# Minibinder mutations against a Salinivibrio Hpt domain-containing protein

The target was an Hpt domain-containing protein from Salinivibrio.

Target sequence: LEDKQFTPMSSRSSSLPEPEPEPEPEPEPEPEPEPEPEPSQIEALSQDHGEAVMSDSCPVDVQHIKDQIGDSMELVTMLLNKYVKNQTQDLTALKQAFEEQDVGKVKKLAHKMKGAAAMIGAGDLSKTCLELEKSPYEDLESLQPYIHPIEVQTALIVEQIASLPETS

Starting minibinder: SMSISELKKELIEMIKRILKHEDEDALNTVIRYIRKMKNGRQARKLVRIVRAFFRADDEDEEEDD

This is the structural model for those sequences.
Amino acid sequence: LEDKQFTPMSSRSSSLPEPEPEPEPEPEPEPEPEPEPEPSQIEALSQDHGEAVMSDSCPVDVQHIKDQIGDSMELVTMLLNKYVKNQTQDLTALKQAFEEQDVGKVKKLAHKMKGAAAMIGAGDLSKTCLELEKSPYEDLESLQPYIHPIEVQTALIVEQIASLPETS
Amino acid sequence: SMSISELKKELIEMIKRILKHEDEDALNTVIRYIRKMKNGRQARKLVRIVRAFFRADDEDEEEDD
């Protein structure tokens, strides 16, 4: 029962120099973003200016919320109204952190907004916040492009919530 | 670990703080729904969500999964 050095590899001389290079599977990449043809996307953007844009996709998955906490639109509306208030404050704080050049706060706010969006089933916003949180960049210029998508996705959520049936 | 009765008590207390500026009909409707909840899993999830949204202003010192 001895050889308790079950780790056969380390049975040699205890402290290897430094683990070697190994590969690290970090697949990172995925680089093919492909931004190739960018100019033509502007034409696709101008094809309809937001009229039937929000009718078929809902940024918040209300049925998911009901599955988690029960089928009550009053309760769902209450939670979504509080979420909107919190998210609006967090977005303002995010922009201020950019003006203060505080990357650490930017990433901390991204983490917070990611979690809150996931709780209400706002998957697109949660994904965008995750990408900002996990971005390898530490400079504001590289992080700035994440702000607009977060603003747009937040505004879509606000509009969805404002169109919920009024409760009285 | 809390019983569903204890969860409902905590929920009603938090909801009253969250909705203290809303009209009373909405508050009463939500409280009535909570009193009828029988699913402890849903009640526990609701407590977790409400705690997260209510404590967002404090310190985020206990947020770990």
């Amino acid at each position: 029962l001895e050889d308790k050095q079950f780790t056969p590899m380390s049975s040699r001389s205890s402290s290897l120099p430094e683990p070697e290079p190994e590969p690290e599977p970090e697949p990172e990449p995925e680089p093919e973003p492909e931004p190739e043809p960018e100019p033509s996307q502007i034409e696709a953007l101008s094809q309809d200016h937001g009229e039937a844009v929000m009718s078929d996709s809902c940024p918040v998955d209300v049925q998911h919320i009901k599955d988690q906490i029960g089928d009550s639109m009053e309760l769902v509306t209450m939670l979504l109204n509080k979420y909107v208030k919190n998210q609006t404050q967090d977005l303002t704080a995010l922009k201020q952190a950019f003006e203060e050049q505080d990357v650490g706060k930017v990433k901390k706010l991204a983490h917070k907004m990611k979690g809150a969006a996931a709780m209400i089933g706002a998957g697109d916003l949660s994904k965008t916040c995750l990408e900002l949180e996990k971005s390898p960049y530490e400079d504001l210029e590289s992080l700035q492009p994440y702000i607009h998508p977060i603003e747009v996705q937040t505004a879509l959520i606000v509009e969805q919530i404002a169109s919920l049936p009024e409760t009285s | 670990s809390m019983s569903i009765s204890e969860l409902k008590k905590e929920l009603i207390e938090m909801i009253k703080r969250i909705l203290k500026h809303e009209d009373e009909d909405a508050l009463n409707t939500v409280i009535r729904y909570i009193r009828k909840m029988k699913n402890g899993r849903q009640a526990r999830k609701l407590v977790r969500i409400v705690r997260a949204f209510f404590r967002a202003d404090d310190e985020d010192e206990e947020e770990d999964d």

All structures and binding outcomes here were predicted from models of the complex, not measured.

## p.Arg41Gln

Binder Arg41, in helix 3, had no lasting contact with the target. For p.Arg41Gln, predicted binding held steady. The binder shifted, but glutamine found no partner either, suggesting this charge mattered little. The starting design remained the incumbent, the best so far.

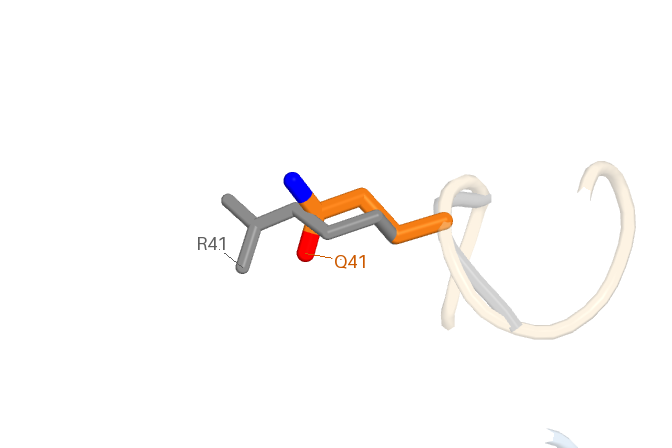
Binder p.Arg41Gln, old side chain gray and new one orange, with no target residue (blue in these close-ups) near enough to draw. The close-ups each come from a single predicted structure, whose polar contacts are dashed; the text follows the consensus of the predictions, so the two can differ.

## p.Gln42Asn, p.Lys45Gln and p.Val50Arg

In helix 3, Gln42 hydrogen-bonded to the backbone of target Asp67 and lay against Gln68 and Ile69. Binder Lys45 hydrogen-bonded to target Gln68, while Val50 grazed target Leu79.

Predicted binding strength seemed far lower than the incumbent's, and the candidate was dropped without a reliable docking position. Shorter polar side chains, or a charge beside a hydrophobic patch, could have been responsible.

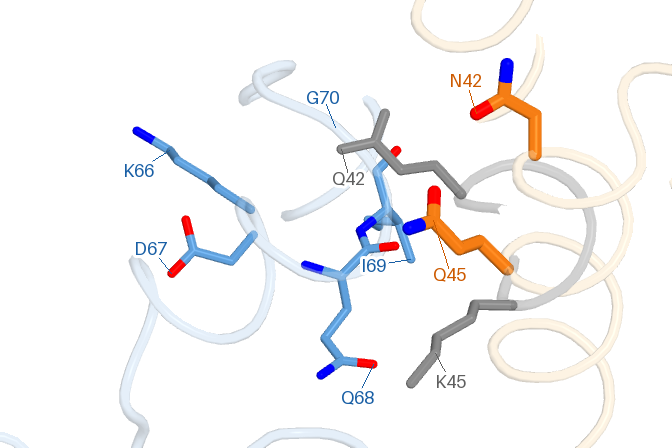
Binder p.Gln42Asn and p.Lys45Gln beside target Asp67, Gln68 and Ile69.

## p.Phe53Tyr

Phe53, in helix 3, nestled against target Tyr83, Ala116, Met119 and Ile120, and its backbone hydrogen-bonded to Asn86. The tyrosine binder was a weaker predicted hit and was discarded.

The ring kept target Tyr83, Met119 and Ile120 but lost Ala116 and the Asn86 bond. Binder Lys45 also lost its hydrogen bond. The added hydroxyl probably fitted poorly in this largely nonpolar pocket.

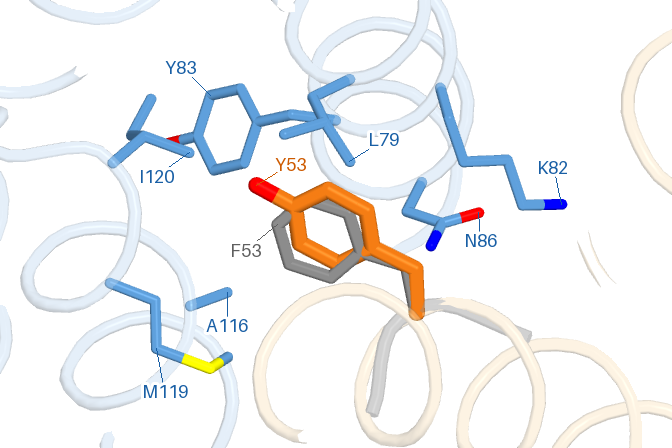
Binder p.Phe53Tyr with target Tyr83, Asn86, Ala116, Met119 and Ile120.

## p.Leu19Phe, p.Thr29Ala and p.Tyr33Leu

Leu19, in helix 1, touched target Met78. In helix 2, Thr29 met target Glu74, while Tyr33 covered target Gly70, Ser72 and Leu75 and hydrogen-bonded to the Asp71 backbone.

Modelled recognition of the target was far poorer, so the incumbent stayed. No trustworthy arrangement emerged. Crowding at position 19 and the loss of two hydroxyl-bearing side chains were both plausible causes, but could not be separated.

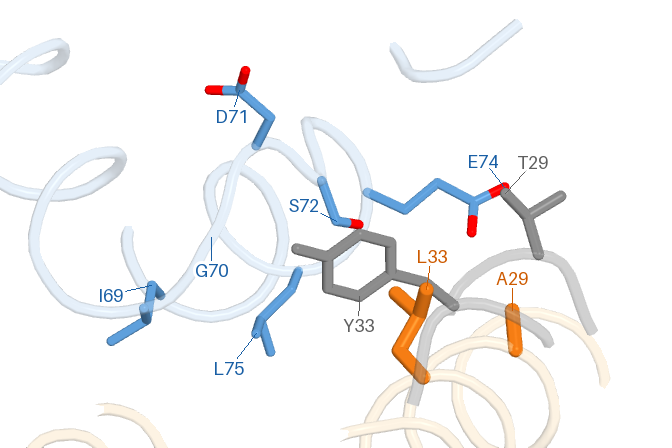
Binder p.Thr29Ala and p.Tyr33Leu near target Asp71, Ser72, Glu74 and Leu75.

## p.Gln42His

This candidate replaced only Gln42, the hydrogen-bond partner of the target's Asp67 backbone. The predicted binding verdict was steady, and the incumbent stood.

Histidine kept that bond and added one to the backbone of target Gly70. Meanwhile, binder Tyr33 and Lys45 lost their hydrogen bonds, so gains and losses may have cancelled.

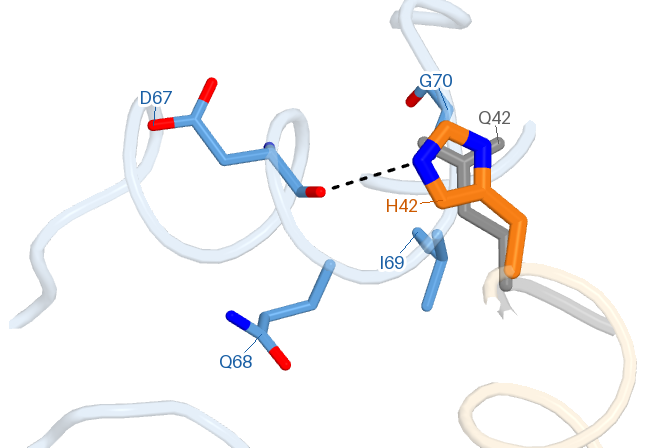
Binder p.Gln42His against target Asp67, Gln68, Ile69 and Gly70.

## p.Ala56Ser

Ala56, in helix 3, only brushed target Asn86 and Lys112. For p.Ala56Ser, computed binding was about the same, and the mutation was not kept. The binder moved and serine made no persistent contact, apparently leaving its hydroxyl nothing to contribute.

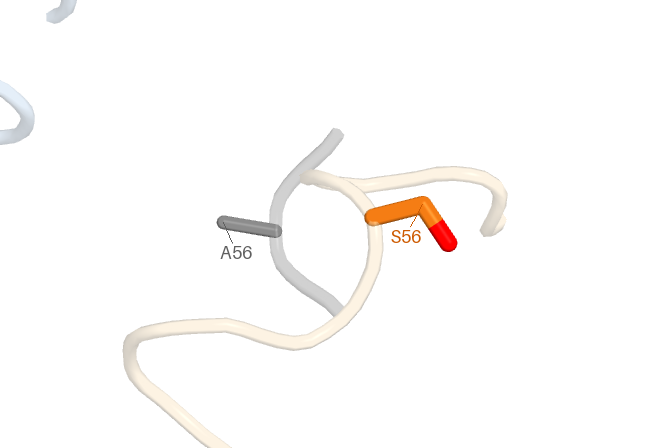
Binder p.Ala56Ser, with no target residue close enough to show.

## p.Leu46Val

Leu46, in helix 3, bridged target Ile69, Leu75 and Leu79. Predicted binding strength for the valine variant seemed lower than the incumbent's, so leucine stayed.

Valine reached only target Ile69. The binder shifted, and its Tyr33 and Gln42 lost contacts too. Valine was probably too short to span this hydrophobic patch.

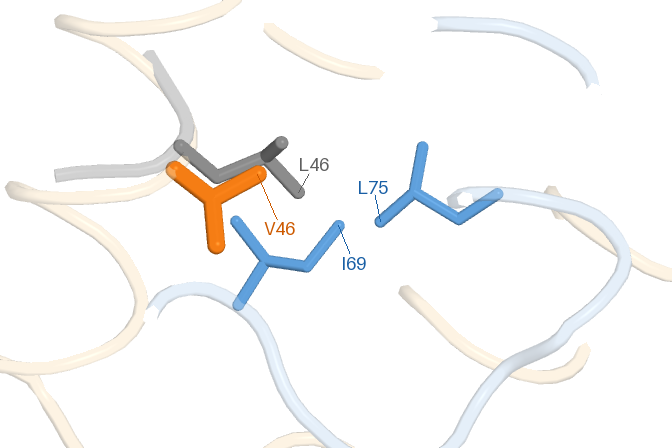
Binder p.Leu46Val with target Ile69 and Leu75.

## p.Phe53Glu

Here glutamate replaced the ring that sat among target Tyr83, Ala116, Met119 and Ile120. This binder was a weaker predicted hit and was set aside.

Glu53 kept the backbone bond to target Asn86 but lay against Leu79 and Lys82, abandoning the pocket. As with tyrosine, added polarity seemed a poor trade for phenylalanine's fit.

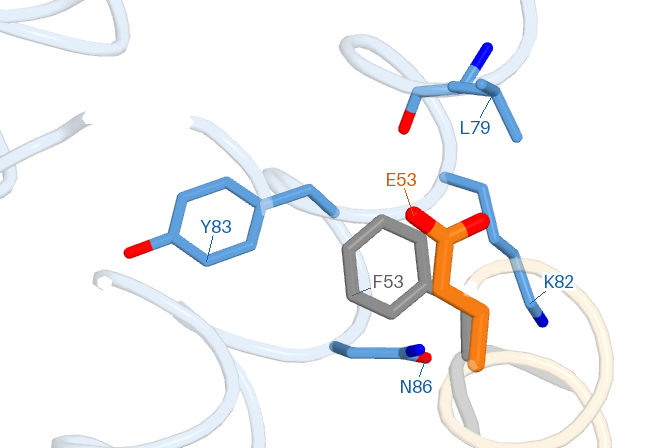
Binder p.Phe53Glu near target Leu79, Lys82, Tyr83 and Asn86.

## p.Ile18Val, p.Tyr33His and p.Leu46Ala

Ile18, in helix 1, had no regular target partner. Tyr33 lay along the target's Gly70–Ser72 stretch and Leu75, and Leu46 spanned target Ile69, Leu75 and Leu79. Predicted recognition was poorer than in the incumbent, which remained.

In the shifted complex, Val18 stayed uninvolved. His33 hydrogen-bonded to the target's Ile69 backbone but lost Leu75, and Ala46 retained only target Ile69. Given the valine result, shortening Leu46 was a likely contributor, though it was not isolated here.

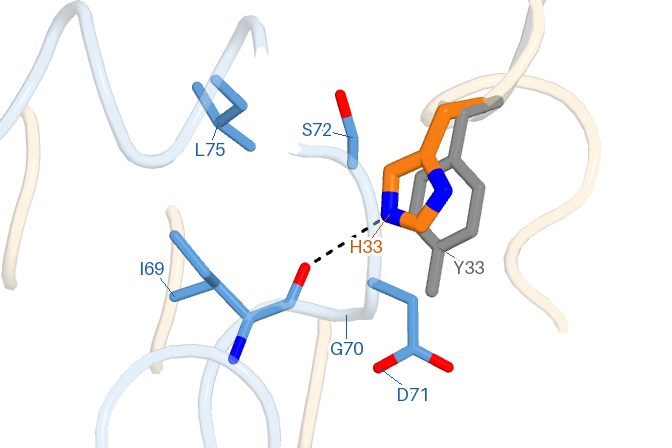
Binder p.Tyr33His beside target Ile69, Gly70, Asp71, Ser72 and Leu75.

## p.Gln42Glu

This mutation turned the amide that bonded to the target's Asp67 backbone into a carboxylate. The predicted binding verdict was much worse, and the candidate was rejected.

The model could not place the binder with confidence. Unlike glutamine or histidine, charged glutamate cannot donate a side-chain hydrogen bond, and target Asp67 may also have repelled it.

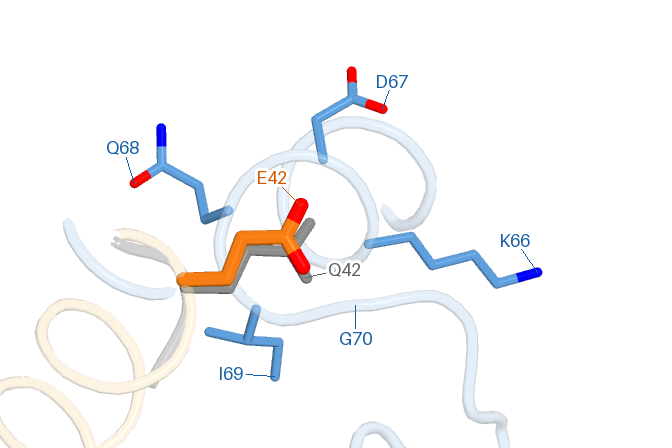
Binder p.Gln42Glu near target Lys66, Asp67, Gln68 and Ile69.

## p.Leu46Trp

Tryptophan replaced the leucine seated between target Ile69, Leu75 and Leu79. For p.Leu46Trp, predicted binding was far lower, leaving the incumbent in place.

No dependable binding position was found. The indole was probably too bulky, which, alongside the smaller replacements, suggested a site suited to leucine's size.

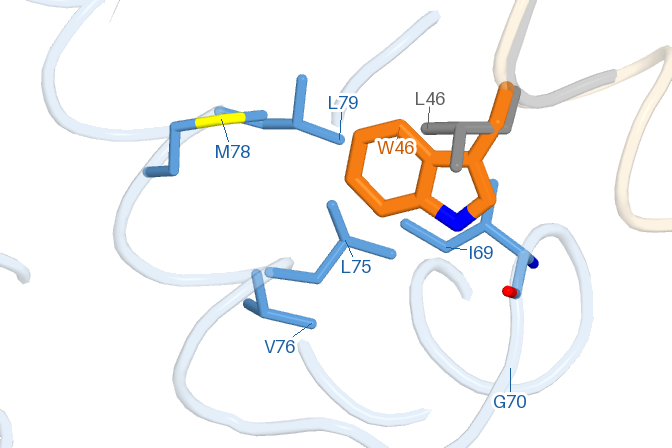
Binder p.Leu46Trp among target Ile69, Leu75, Met78 and Leu79.

## p.Asp60Asn

Asp60, near the binder's acidic C-terminus, made no sustained target contact. Predicted binding strength seemed level with the incumbent's, and the mutation was not adopted. Asparagine was equally unengaged, so this one charge appeared dispensable.

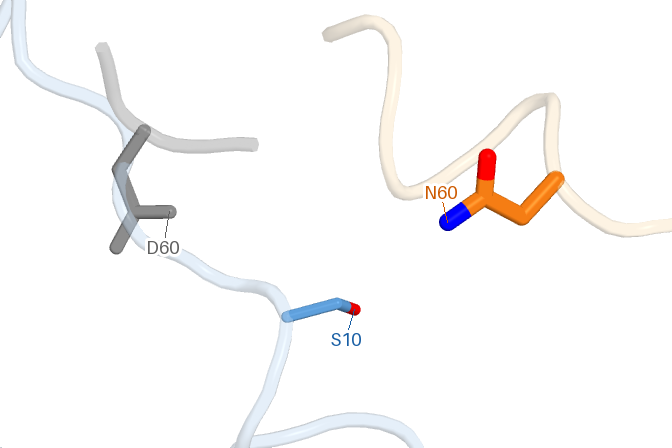
Binder p.Asp60Asn with target Ser10.

## p.Val30Ile

Val30, in helix 2, rested against target Glu74 and Leu75. The isoleucine binder was a stronger predicted hit and became the incumbent.

The binder repositioned, with Ile30 and Thr29 meeting target Met78 while binder Ile15 lost it. Binder Arg32 formed a salt bridge with target Glu74, and Tyr33 traded its bond to the target's Asp71 backbone for bonds to Ser72 and Glu74. One extra carbon seemingly reseated helix 2, improving polar pairing as well as hydrophobic contact.

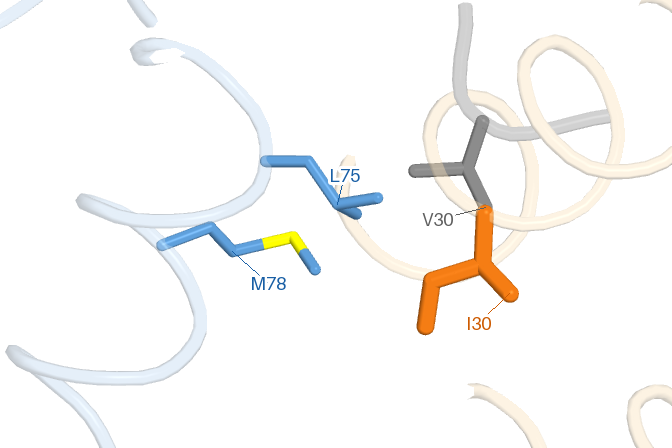
Binder p.Val30Ile with target Leu75 and Met78.

## p.Ala26Pro, p.Lys45Asn and p.Ile49Met

In the new incumbent, Ala26 of helix 2 skimmed target Met78. In helix 3, Lys45 hydrogen-bonded to target Gln68, and Ile49 touched target Leu79 and Met119. Predicted recognition was about equal to the incumbent's, and none of these mutations was carried forward.

Pro26 had no stable partner, Asn45 bonded to both the backbone and side chain of target Gln68, and Met49 preserved isoleucine's contacts. As the binder shifted, its Tyr33 swapped the bond to target Ser72 for one to the Ile69 backbone, and its Arg32 lost the salt bridge, perhaps offsetting any gains.

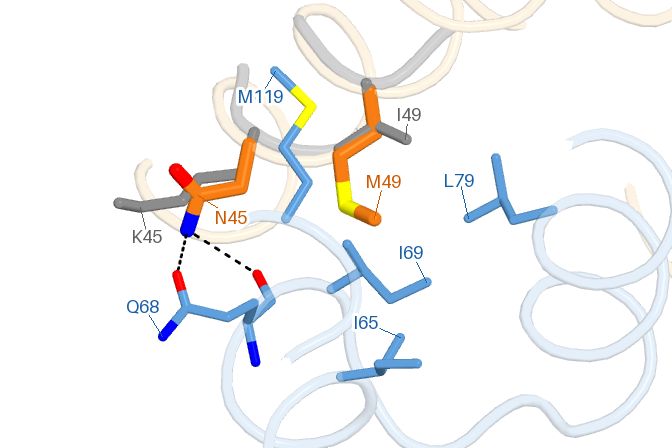
Binder p.Lys45Asn and p.Ile49Met with target Gln68, Ile69, Leu79 and Met119.

## p.Glu10Arg, p.Tyr33Asn and p.Phe54Tyr

Glu10, in helix 1, had no consistent target contact. Tyr33 hydrogen-bonded to target Ser72 and Glu74 and touched Leu75, while Phe54, in helix 3, leaned on target Lys82. The predicted binding verdict improved, and all three mutations joined p.Val30Ile in the incumbent.

Asn33 kept the bond to target Ser72 and the Leu75 contact, Tyr54 stayed on target Lys82, and Arg10 remained unpaired. The binder shifted, bringing its Thr29 onto target Leu75 and its Phe53 onto target Lys82. A compact asparagine may have allowed closer seating, or arginine may have suited the acidic target, but no mutation could be credited alone.

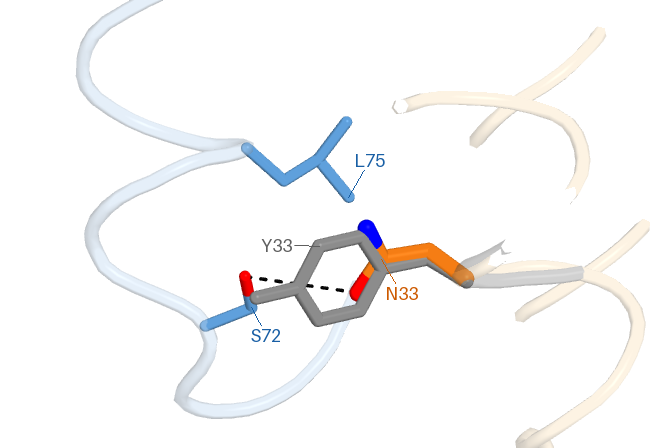
Binder p.Tyr33Asn beside target Ser72 and Leu75.

## p.Arg10His, p.Arg44Leu and p.Lys45Leu

Neither Arg10 nor helix 3's Arg44 held onto the target, while Lys45 now lay against target Gln68 and Ile69. For this candidate, predicted binding was essentially unchanged, and the incumbent was retained.

His10 and Leu44 stayed unengaged, Leu45 kept only target Gln68, and a shift brought binder Ala26 onto target Met78. None of these three positive charges appeared essential.

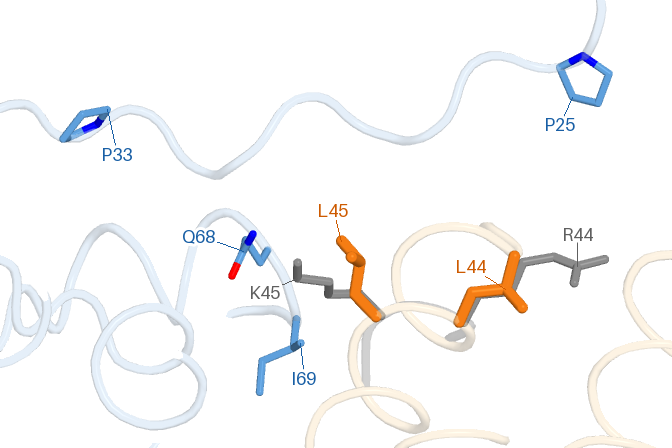
Binder p.Arg44Leu and p.Lys45Leu near target Pro25, Pro33, Gln68 and Ile69.

## The resulting design

The best design carried p.Glu10Arg, p.Val30Ile, p.Tyr33Asn and p.Phe54Tyr. It was predicted to bind far better than the start, with a confidently modelled interface.

Final sequence: SMSISELKKRLIEMIKRILKHEDEDALNTIIRNIRKMKNGRQARKLVRIVRAFYRADDEDEEEDD

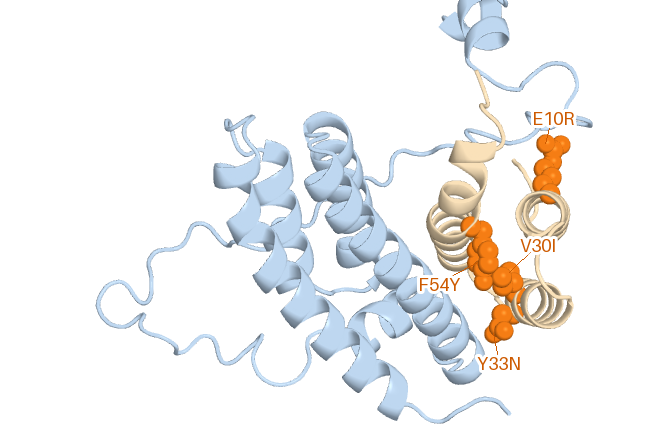
The final complex, target pale blue and binder pale orange, with side chains that differ from the start as orange spheres.

## What the predictions favored

On helix 3, the predictions favored well-fitted hydrophobic side chains: Leu46 against target Ile69 and Leu75, and Phe53 against target Tyr83, Ala116, Met119 and Ile120. Between them, binder position 49 covered target Leu79 and Met119 with isoleucine or, in one combination, methionine.

On helix 2, they favored Ile30 against target Met78, flanked by polar partners: Arg32 for target Glu74 and Asn33 for target Ser72, although asparagine was only tried alongside other mutations. At binder position 42, the hydrogen-bond donors glutamine and histidine both served, while positions 41, 45, 56 and 60 looked more forgiving.

The changes to avoid, by these predictions, were shrinking or greatly enlarging binder Leu46, adding polarity at position 53, and placing a negative charge at position 42, beside target Asp67.